Redesigning a minibinder for GTP cyclohydrolase-2

The target is GTP cyclohydrolase-2 from a Saprospiraceae bacterium: MNDKFYLERPGAQLPTDFGPFKIYTFPAEFPGYPNLLLLPEEGSLANNALVRIHSECLTGDVFASRRCDCGYQLHSSLQRIAAEGGALIYLRQEGRGIGLEKKIEAYTLQDMGMDTVEANLHLGHEVDERNYGQAVHILQTLSLSQIRLLSNNPLKKQYLEEHGIHVTEMIPVQKPVDHYNERYLHAKKYKLGHLLP

The starting minibinder is: GPLTLRQLARRFVHLVALVLRQGRVTQDQVDRLRDLSDRIYAGAPDNDARKWLRRVLNDPDASSEEIKAAGRDVAEILMFD

Backbone model:
């Protein structure tokens, strides 16, 4: 299928709490589960566009789980892209490439006392299992060879640059401090603060 | 030859998993966590988790539990973000 076919069709209107978008589908690994591209309804992509590459996380994205920051990362990225322009690429890579059932199994191991890192390694999840080639394809279809990346993860930048996408800036996607997280972060910073110059 | 960023990240995550199973984190493990994380972020800006880890790994009074928590935070970014 020709890549221009996906952009030569009008995207569907998708009004959201963050602003109006157009939504487009791109082929993914499994029929019926396409990757998605969201662009602000008005405007055009500028050079060095703001981009979020977001791997699907059902519990965070849909059910607002507090066990990960995926929902916050998605919503804050949509808010910024609606305000500043850019693109959100949503990849159907639930369970970090190992599936939703394995992700839920990892949670049950954690409920039984295993640490998050240990649980996921035990179930076969590695740092290099995610393939962002489908995101590179979408960026190439948009004629974006240079972007500003909404991510905390250097591995995502490395992947993009290895595949011809220059990442001019990484923009951290950090949860704002709330009363629960504020007390936790304050305790960490207070202990470290009196030991720092 | 030099390790790739992916190889560095994998070694960091596996070392974090190892220290999370221990009661104490040894000084050799602290030094290795520091070396790996410094090399992982050499070409990228720090985020809050990375800044906290650096502070903890350079603090001679940091507890093993603080080192574990800081290491976990960075490992989760490398695995999940």
């Amino acid at each position: 299928m020709n890549d221009k076919f996906y952009l030569e069709r009008p995207g569907a209107q998708l009004p959201t709490d963050f602003g109006p978008f157009k939504i487009y589908t791109f082929p993914a690994e499994f029929p019926g589960y396409p990757n998605l591209l969201l662009l602000p309804e008005e405007g055009s992509l500028a050079n060095n566009a703001l981009v979020r590459i977001h791997s699907e996380c059902l519990t965070g994205d849909v059910f607002a789980s507090r066990r990960c920051d995926c929902g916050y990362q998605l919503h804050s990225s949509l808010q910024r892209i609606a305000a500043e322009g850019g693109a959100l690429i949503y990849l159907r890579q639930e369970g970090r490439g190992i599936g939703l059932e394995k992700k839920i199994e990892a949670y049950t191991l954690q409920d039984m006392g295993m640490d998050t890192v240990e649980a996921n390694l035990h179930l076969g999840h590695e740092v290099d299992e995610r393939n962002y080639g489908q995101a590179v394809h979408i960026l190439q279809t948009l004629s974006l060879s240079q972007i500003r990346l909404l991510s905390n993860n250097p591995l995502k930048k490395q992947y993009l640059e290895e595949h011809g996408i220059h990442v001019t800036e990484m923009i951290p996607v950090q949860k704002p401090v709330d009363h629960y997280n504020e007390r936790y972060l304050h305790a960490k910073k207070y202990k470290l603060g009196h030991l720092l110059p | 030859g030099p390790l790739t960023l992916r190889q560095l990240a994998r070694r960091f995550v596996h070392l974090v998993a190892l220290v999370l199973r221990q009661g104490r984190v040894t000084q050799d493990q602290v030094d290795r966590l520091r070396d790996l994380s410094d090399r992982i972020y050499a070409g990228a800006p720090d985020n809050d988790a990375r800044k906290w880890l650096r502070r903890v790994l350079n603090d001679p009074d940091a507890s093993s539990e603080e080192i574990k928590a800081a290491g976990r935070d960075v490992a989760e970014i490398l695995m999940f973000d």

All structures and effects described here come from computation, and none from experiment.

The first step applies E66H, L78M and M79P to the starting design, our initial baseline. Is the effect on affinity enhancing, neutral or detrimental?

Prediction: Strongly detrimental, so the baseline stays. Binder Glu66 forms a salt bridge with target Lys191, whereas histidine only grazes target Gly193. Position 78 loses its backbone hydrogen bond to target Asn153. Met79 rests against target Val117, Leu121 and His125, which proline trades for contact with Val127 and a backbone bond to Arg130. Proline may also strain the binder's fourth helix, but no single swap can be blamed.

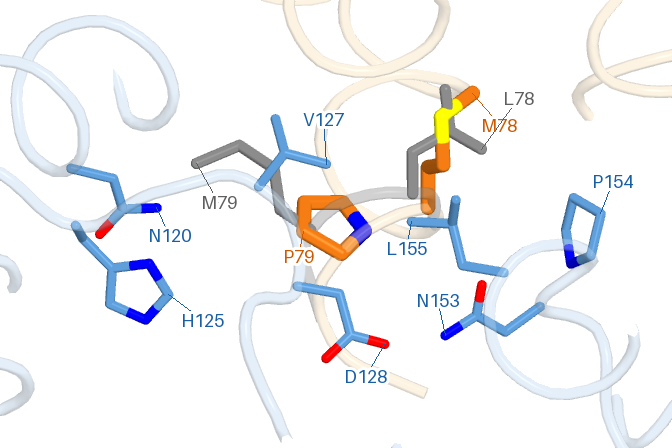
M79P and L78M near target His125, Val127 and Asn153, with old side chains gray, new ones orange and target residues blue. In every panel, a dashed line is a polar contact in that particular model; the description keeps to bonds found in a majority of the models.

Does the A9E variant bind more tightly or more loosely than the baseline?

Prediction: More loosely, and the swap is dropped. Ala9, in the binder's first helix, sits against target Val127 and Leu155. Glutamate still touches Leu155 and hydrogen bonds to its backbone, but leaves Val127, and binder Ile77 loses its hold on target Asn153. This greasy spot probably suits a small side chain better than a long, charged one.

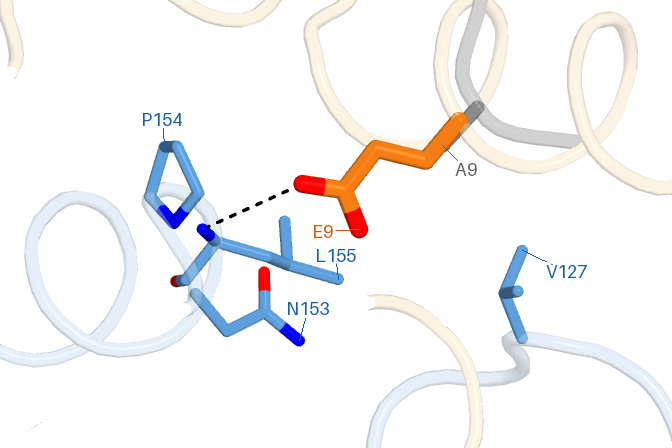
A9E beside target Val127, Asn153, Pro154 and Leu155.

After the I40R swap, does binding go down?

Prediction: Yes, it goes down, so Ile40 stays. This second-helix isoleucine only brushes target Pro154, and arginine finds no lasting partner. Binder Gly43 loses its backbone hydrogen bond to target Lys157, although Leu78 gains contact with target Pro154 and Leu155. The cost may be indirect, arising from how the binder's helices settle.

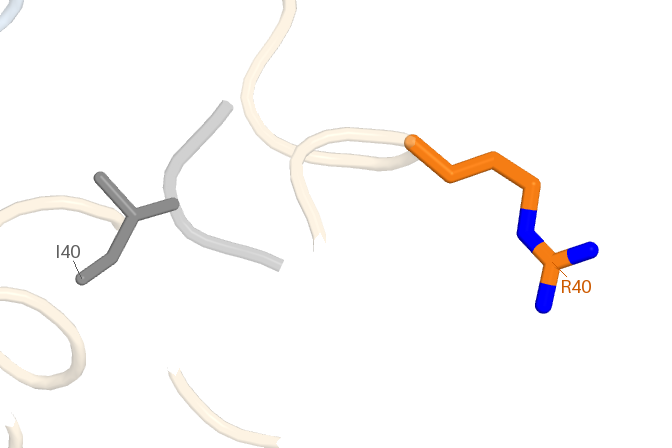
I40R with the old binder overlaid on the new pose and no target residue near enough to draw.

Would replacing the baseline with the A9R, Y41V and F80I variant improve the design?

Prediction: No, it is a large setback, and all three are discarded. In the baseline, Ala9 meets target Val127 and Leu155, Tyr41 meets target Pro154, and Phe80 meets target Thr116 and Asn120. The variant cannot be placed reliably on the target, so its contacts are unknown. Crowding position 9 while removing two aromatic rings is a plausible cause.

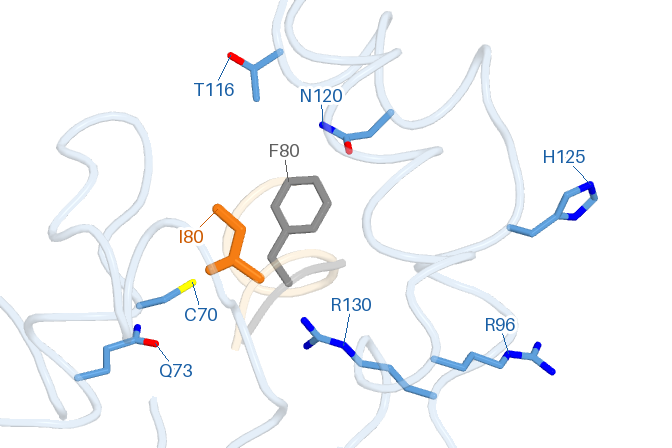
F80I in an uncertain pose, with target residues including Thr116, Asn120 and Arg130.

What affinity change is expected from R10Q, W52E and D81N together?

Prediction: None to speak of, and the baseline holds. Binder position 10 exchanges a salt bridge with target Glu126 for packing and a hydrogen bond at Val127, while position 52 gives up a faint touch on target Tyr184. At the binder's tip, Asn81 loses aspartate's salt bridges to target Arg52 and Lys156, among other contacts, but bonds to Gln73. Either those bridges are worth little or the new contacts compensate.

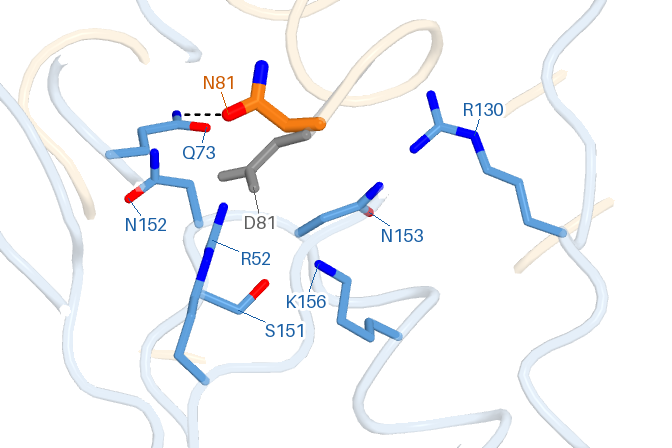
D81N among target Arg52, Gln73, Asn153 and Lys156.

How should we classify D48N: enhancing, neutral or detrimental?

Prediction: Enhancing, and it becomes the new baseline. Asp48, in the binder's third helix, simply leans on target Gln174. Asparagine keeps that contact, adds hydrogen bonds with target Gln174 and the Lys175 backbone, and reaches Val177 and Tyr180. The two side chains are nearly the same size, but an amide can donate a hydrogen bond and is easier to bury than a charge, which likely suits this stretch.

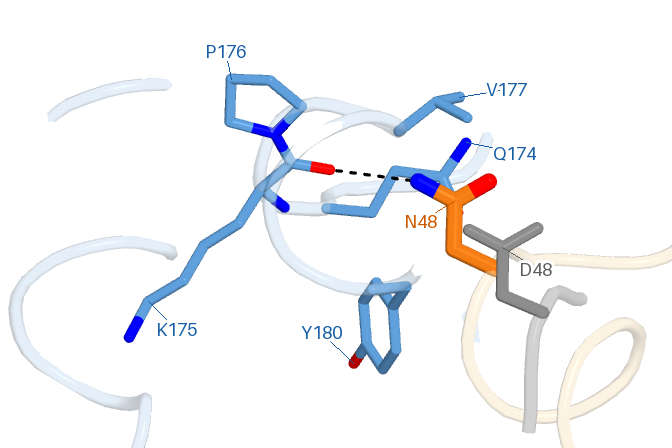
D48N alongside target Gln174, Lys175, Val177 and Tyr180.

With L20F, is the hold on the target tighter or looser than the baseline's?

Prediction: Neither; it binds about as well, so leucine stays. From the first helix, Leu20 touches target Asp115 and Val117, while phenylalanine retains only Asp115. The larger ring seems to be tolerated without finding anything more to grip.

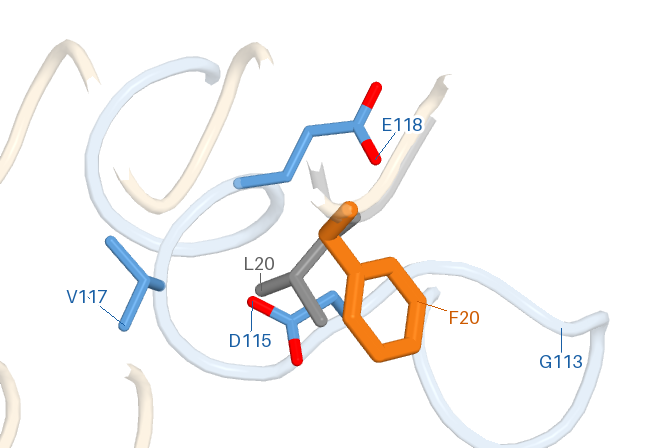
L20F near target Asp115, Val117 and Glu118.

Does binding fall when one step combines R21I, D61Y and L78A?

Prediction: Yes, it falls, and none is kept. Binder position 21 touches target Glu118 with either side chain, and loop position 61 has no stable target contact before or after. Position 78 switches its backbone hydrogen bond from target Asn153 to Asp128. Losing leucine's bulk may let the end of the helix shift, though the other swaps could contribute.

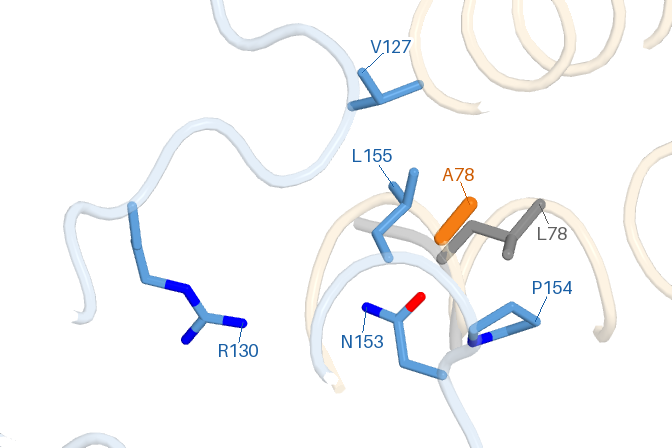
L78A with target Val127, Arg130, Asn153, Pro154 and Leu155.

Would L78Y alone be an improvement on the baseline?

Prediction: No, a setback, so Leu78 remains. The backbone bond to target Asn153 disappears, and tyrosine only skims target Val127, Asn153, Pro154 and Leu155. Binder Leu20 also slips off target Val117. Together with the earlier methionine and alanine variants, this suggests that leucine's shape fits here, although only this step tests the position by itself.

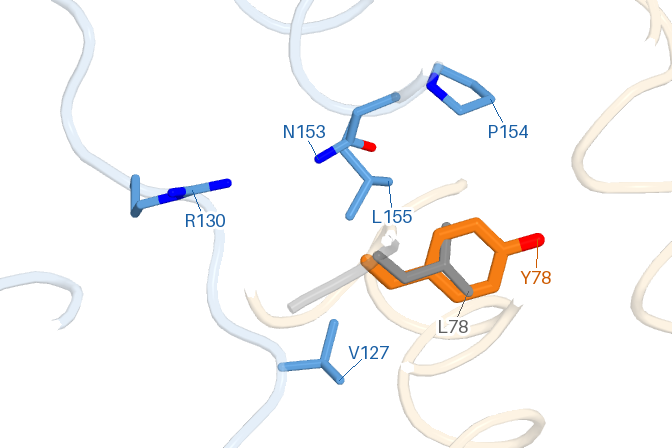
L78Y with target Val127, Asn153, Pro154 and Leu155.

What is the expected affinity change for L5N, H14K and F80S?

Prediction: A decrease, leaving the baseline as it is. Binder Leu5 covers target Pro154, Leu155 and Gln158, but asparagine keeps only Gln158. His14 touches target Leu121 and hydrogen bonds to Glu126, and lysine does neither. Ser80 makes a backbone bond to target Arg130 but lacks phenylalanine's contact with Asn120. Each swap removes packing, so they may share the cost.

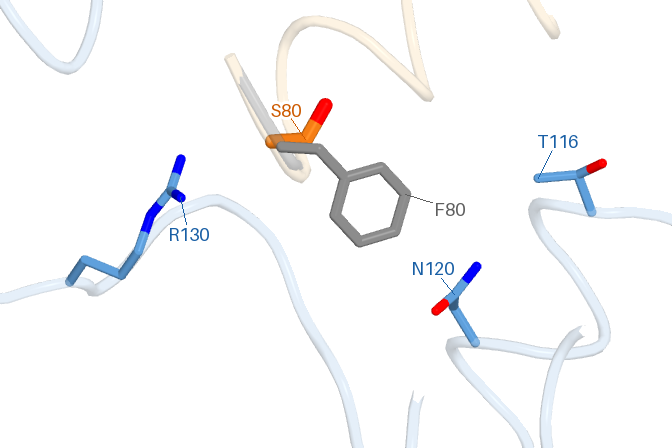
F80S beside target Thr116, Asn120 and Arg130.

Is D81E enhancing, neutral or detrimental for affinity?

Prediction: Enhancing, and it joins D48N in the baseline. The binder's terminal residue loses its salt bridges to target Arg52 and Lys156 and its backbone bonds to Arg130 and Asn153. Glutamate hydrogen bonds to target Gln73 and Asn152 and, through its backbone, to Lys156, while binder Asn48 gains a bond to target Gln174. Extra reach may help, but the contacts do not fully explain the gain: Glu81 lies near the like charge of target Asp69, and Asn81 also reaches Gln73 in a step that stays level.

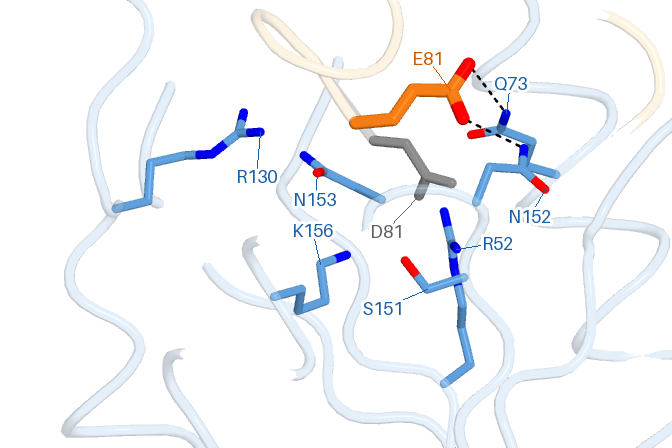
D81E among target Arg52, Gln73, Asn152 and Lys156.

Does R55I make binding tighter or looser than in this baseline?

Prediction: Neither, so the swap is not carried forward. Arg55, in the third helix, hardly reaches target Glu182, whereas isoleucine settles against target Leu192. Binder Trp52 gains contact with target Lys188, and binder Asp59 and Glu66 form salt bridges with target Lys191. It is unclear why these additions bring no net benefit.

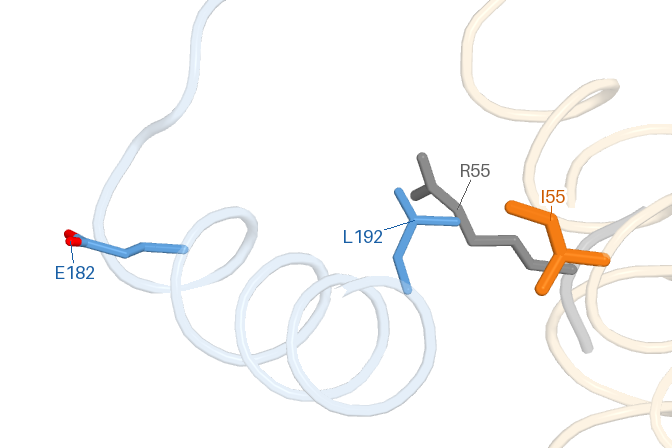
R55I with target Glu182 and Leu192.

After Y41F, N47T and K51A, does binding go down?

Prediction: No, it goes up instead, and all three enter the baseline. Phe41 keeps a ring against target Pro154 while shedding tyrosine's hydrogen bond to the target Asn152 backbone. In the following binder loop, Thr47 also gives up a bond to that backbone, but still touches Asn152 and adds target Pro172. Position 51 has no persistent target contact either way.

Elsewhere, binder Trp52 gains target Tyr180, Leu78 gains target Pro154, and Asp73 forms a salt bridge with target Arg183, while binder Gly43, Ala44 and Asn48 lose contacts. The binder may be trading hydrogen bonds for snugger packing, but the credit belongs to the swaps as a group.

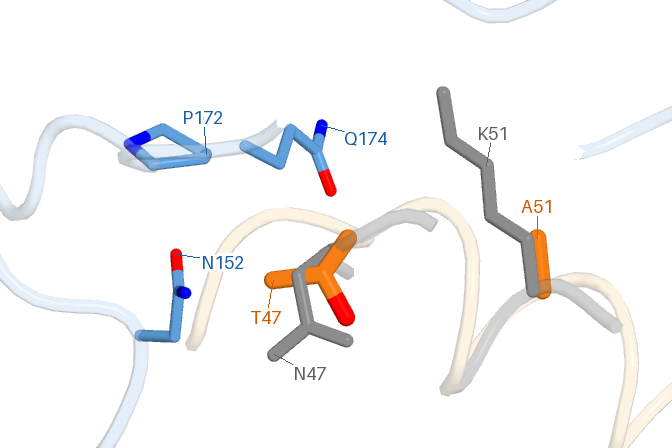
N47T and K51A with target Asn152, Pro172 and Gln174.

Would adding W52E to the baseline improve it?

Prediction: No, it is a lateral change, and Trp52 stays. The tryptophan lies against target Tyr180 and Tyr184, while glutamate merely brushes target Lys189. The bridge from binder Asp73 to target Arg183 goes too. Attractive as these contacts look, they appear dispensable, in keeping with the earlier level step that includes W52E.

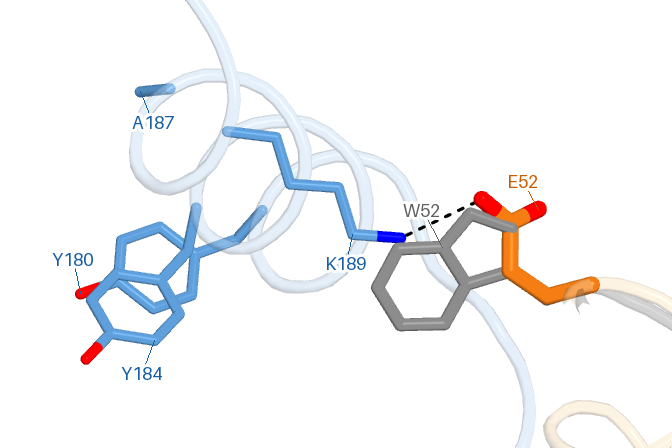
W52E near target Tyr180, Tyr184 and Lys189.

What change in affinity should we expect from A75V?

Prediction: Essentially none, so alanine is retained. In the fourth helix, valine turns a glancing touch on target Val117 into real packing. However, binder His14, Thr47 and Glu76 lose contact with target Leu121, Pro172 and Thr116, respectively, which may cancel the local gain.

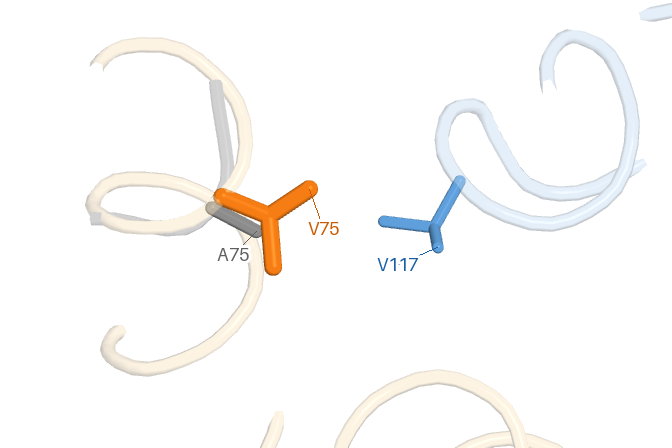
A75V next to target Val117.

The best design carries Y41F, N47T, D48N, K51A and D81E, and is predicted to be far better than the start, with a confidently modelled interface: GPLTLRQLARRFVHLVALVLRQGRVTQDQVDRLRDLSDRIFAGAPDTNARAWLRRVLNDPDASSEEIKAAGRDVAEILMFE

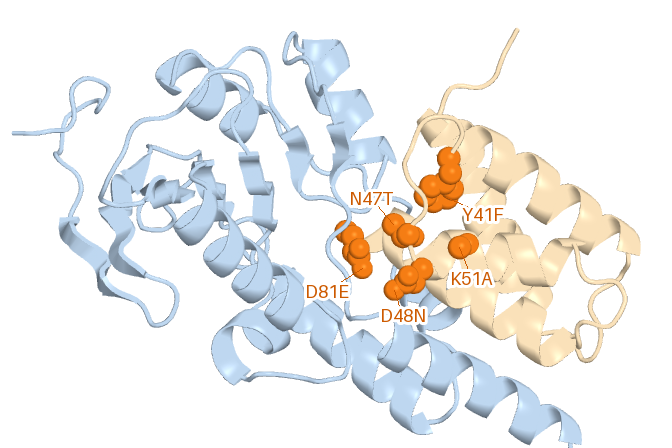
The final complex, with the target pale blue, the binder pale orange and the changed side chains as orange spheres.

So what does this target want from a binder? The predictions favor nonpolar packing at two patches: binder Leu5, Ala9, Phe41 and Leu78 around target Pro154 and Leu155, and binder Val13, Leu20 and Met79 across target Val117, Leu121 and Val127. Nearby, binder His14 bonds to target Glu126, and Phe80 rests on target Thr116 and Asn120. The clearest individual preferences are polar: a neutral amide at binder position 48, facing target Gln174 and Lys175, and glutamate over aspartate at position 81. Phe41, Thr47 and Ala51 are favored as a set.

The predictions argue against glutamate at binder position 9, arginine at 40 and tyrosine at 78. Less certainly, because the swaps come in groups, they discourage proline at 79 and stripping the packing from 5, 14 and 80. The swaps tried at 20, 52, 55 and 75 make little difference, so a bigger side chain or an extra salt bridge is not enough reason to expect tighter binding.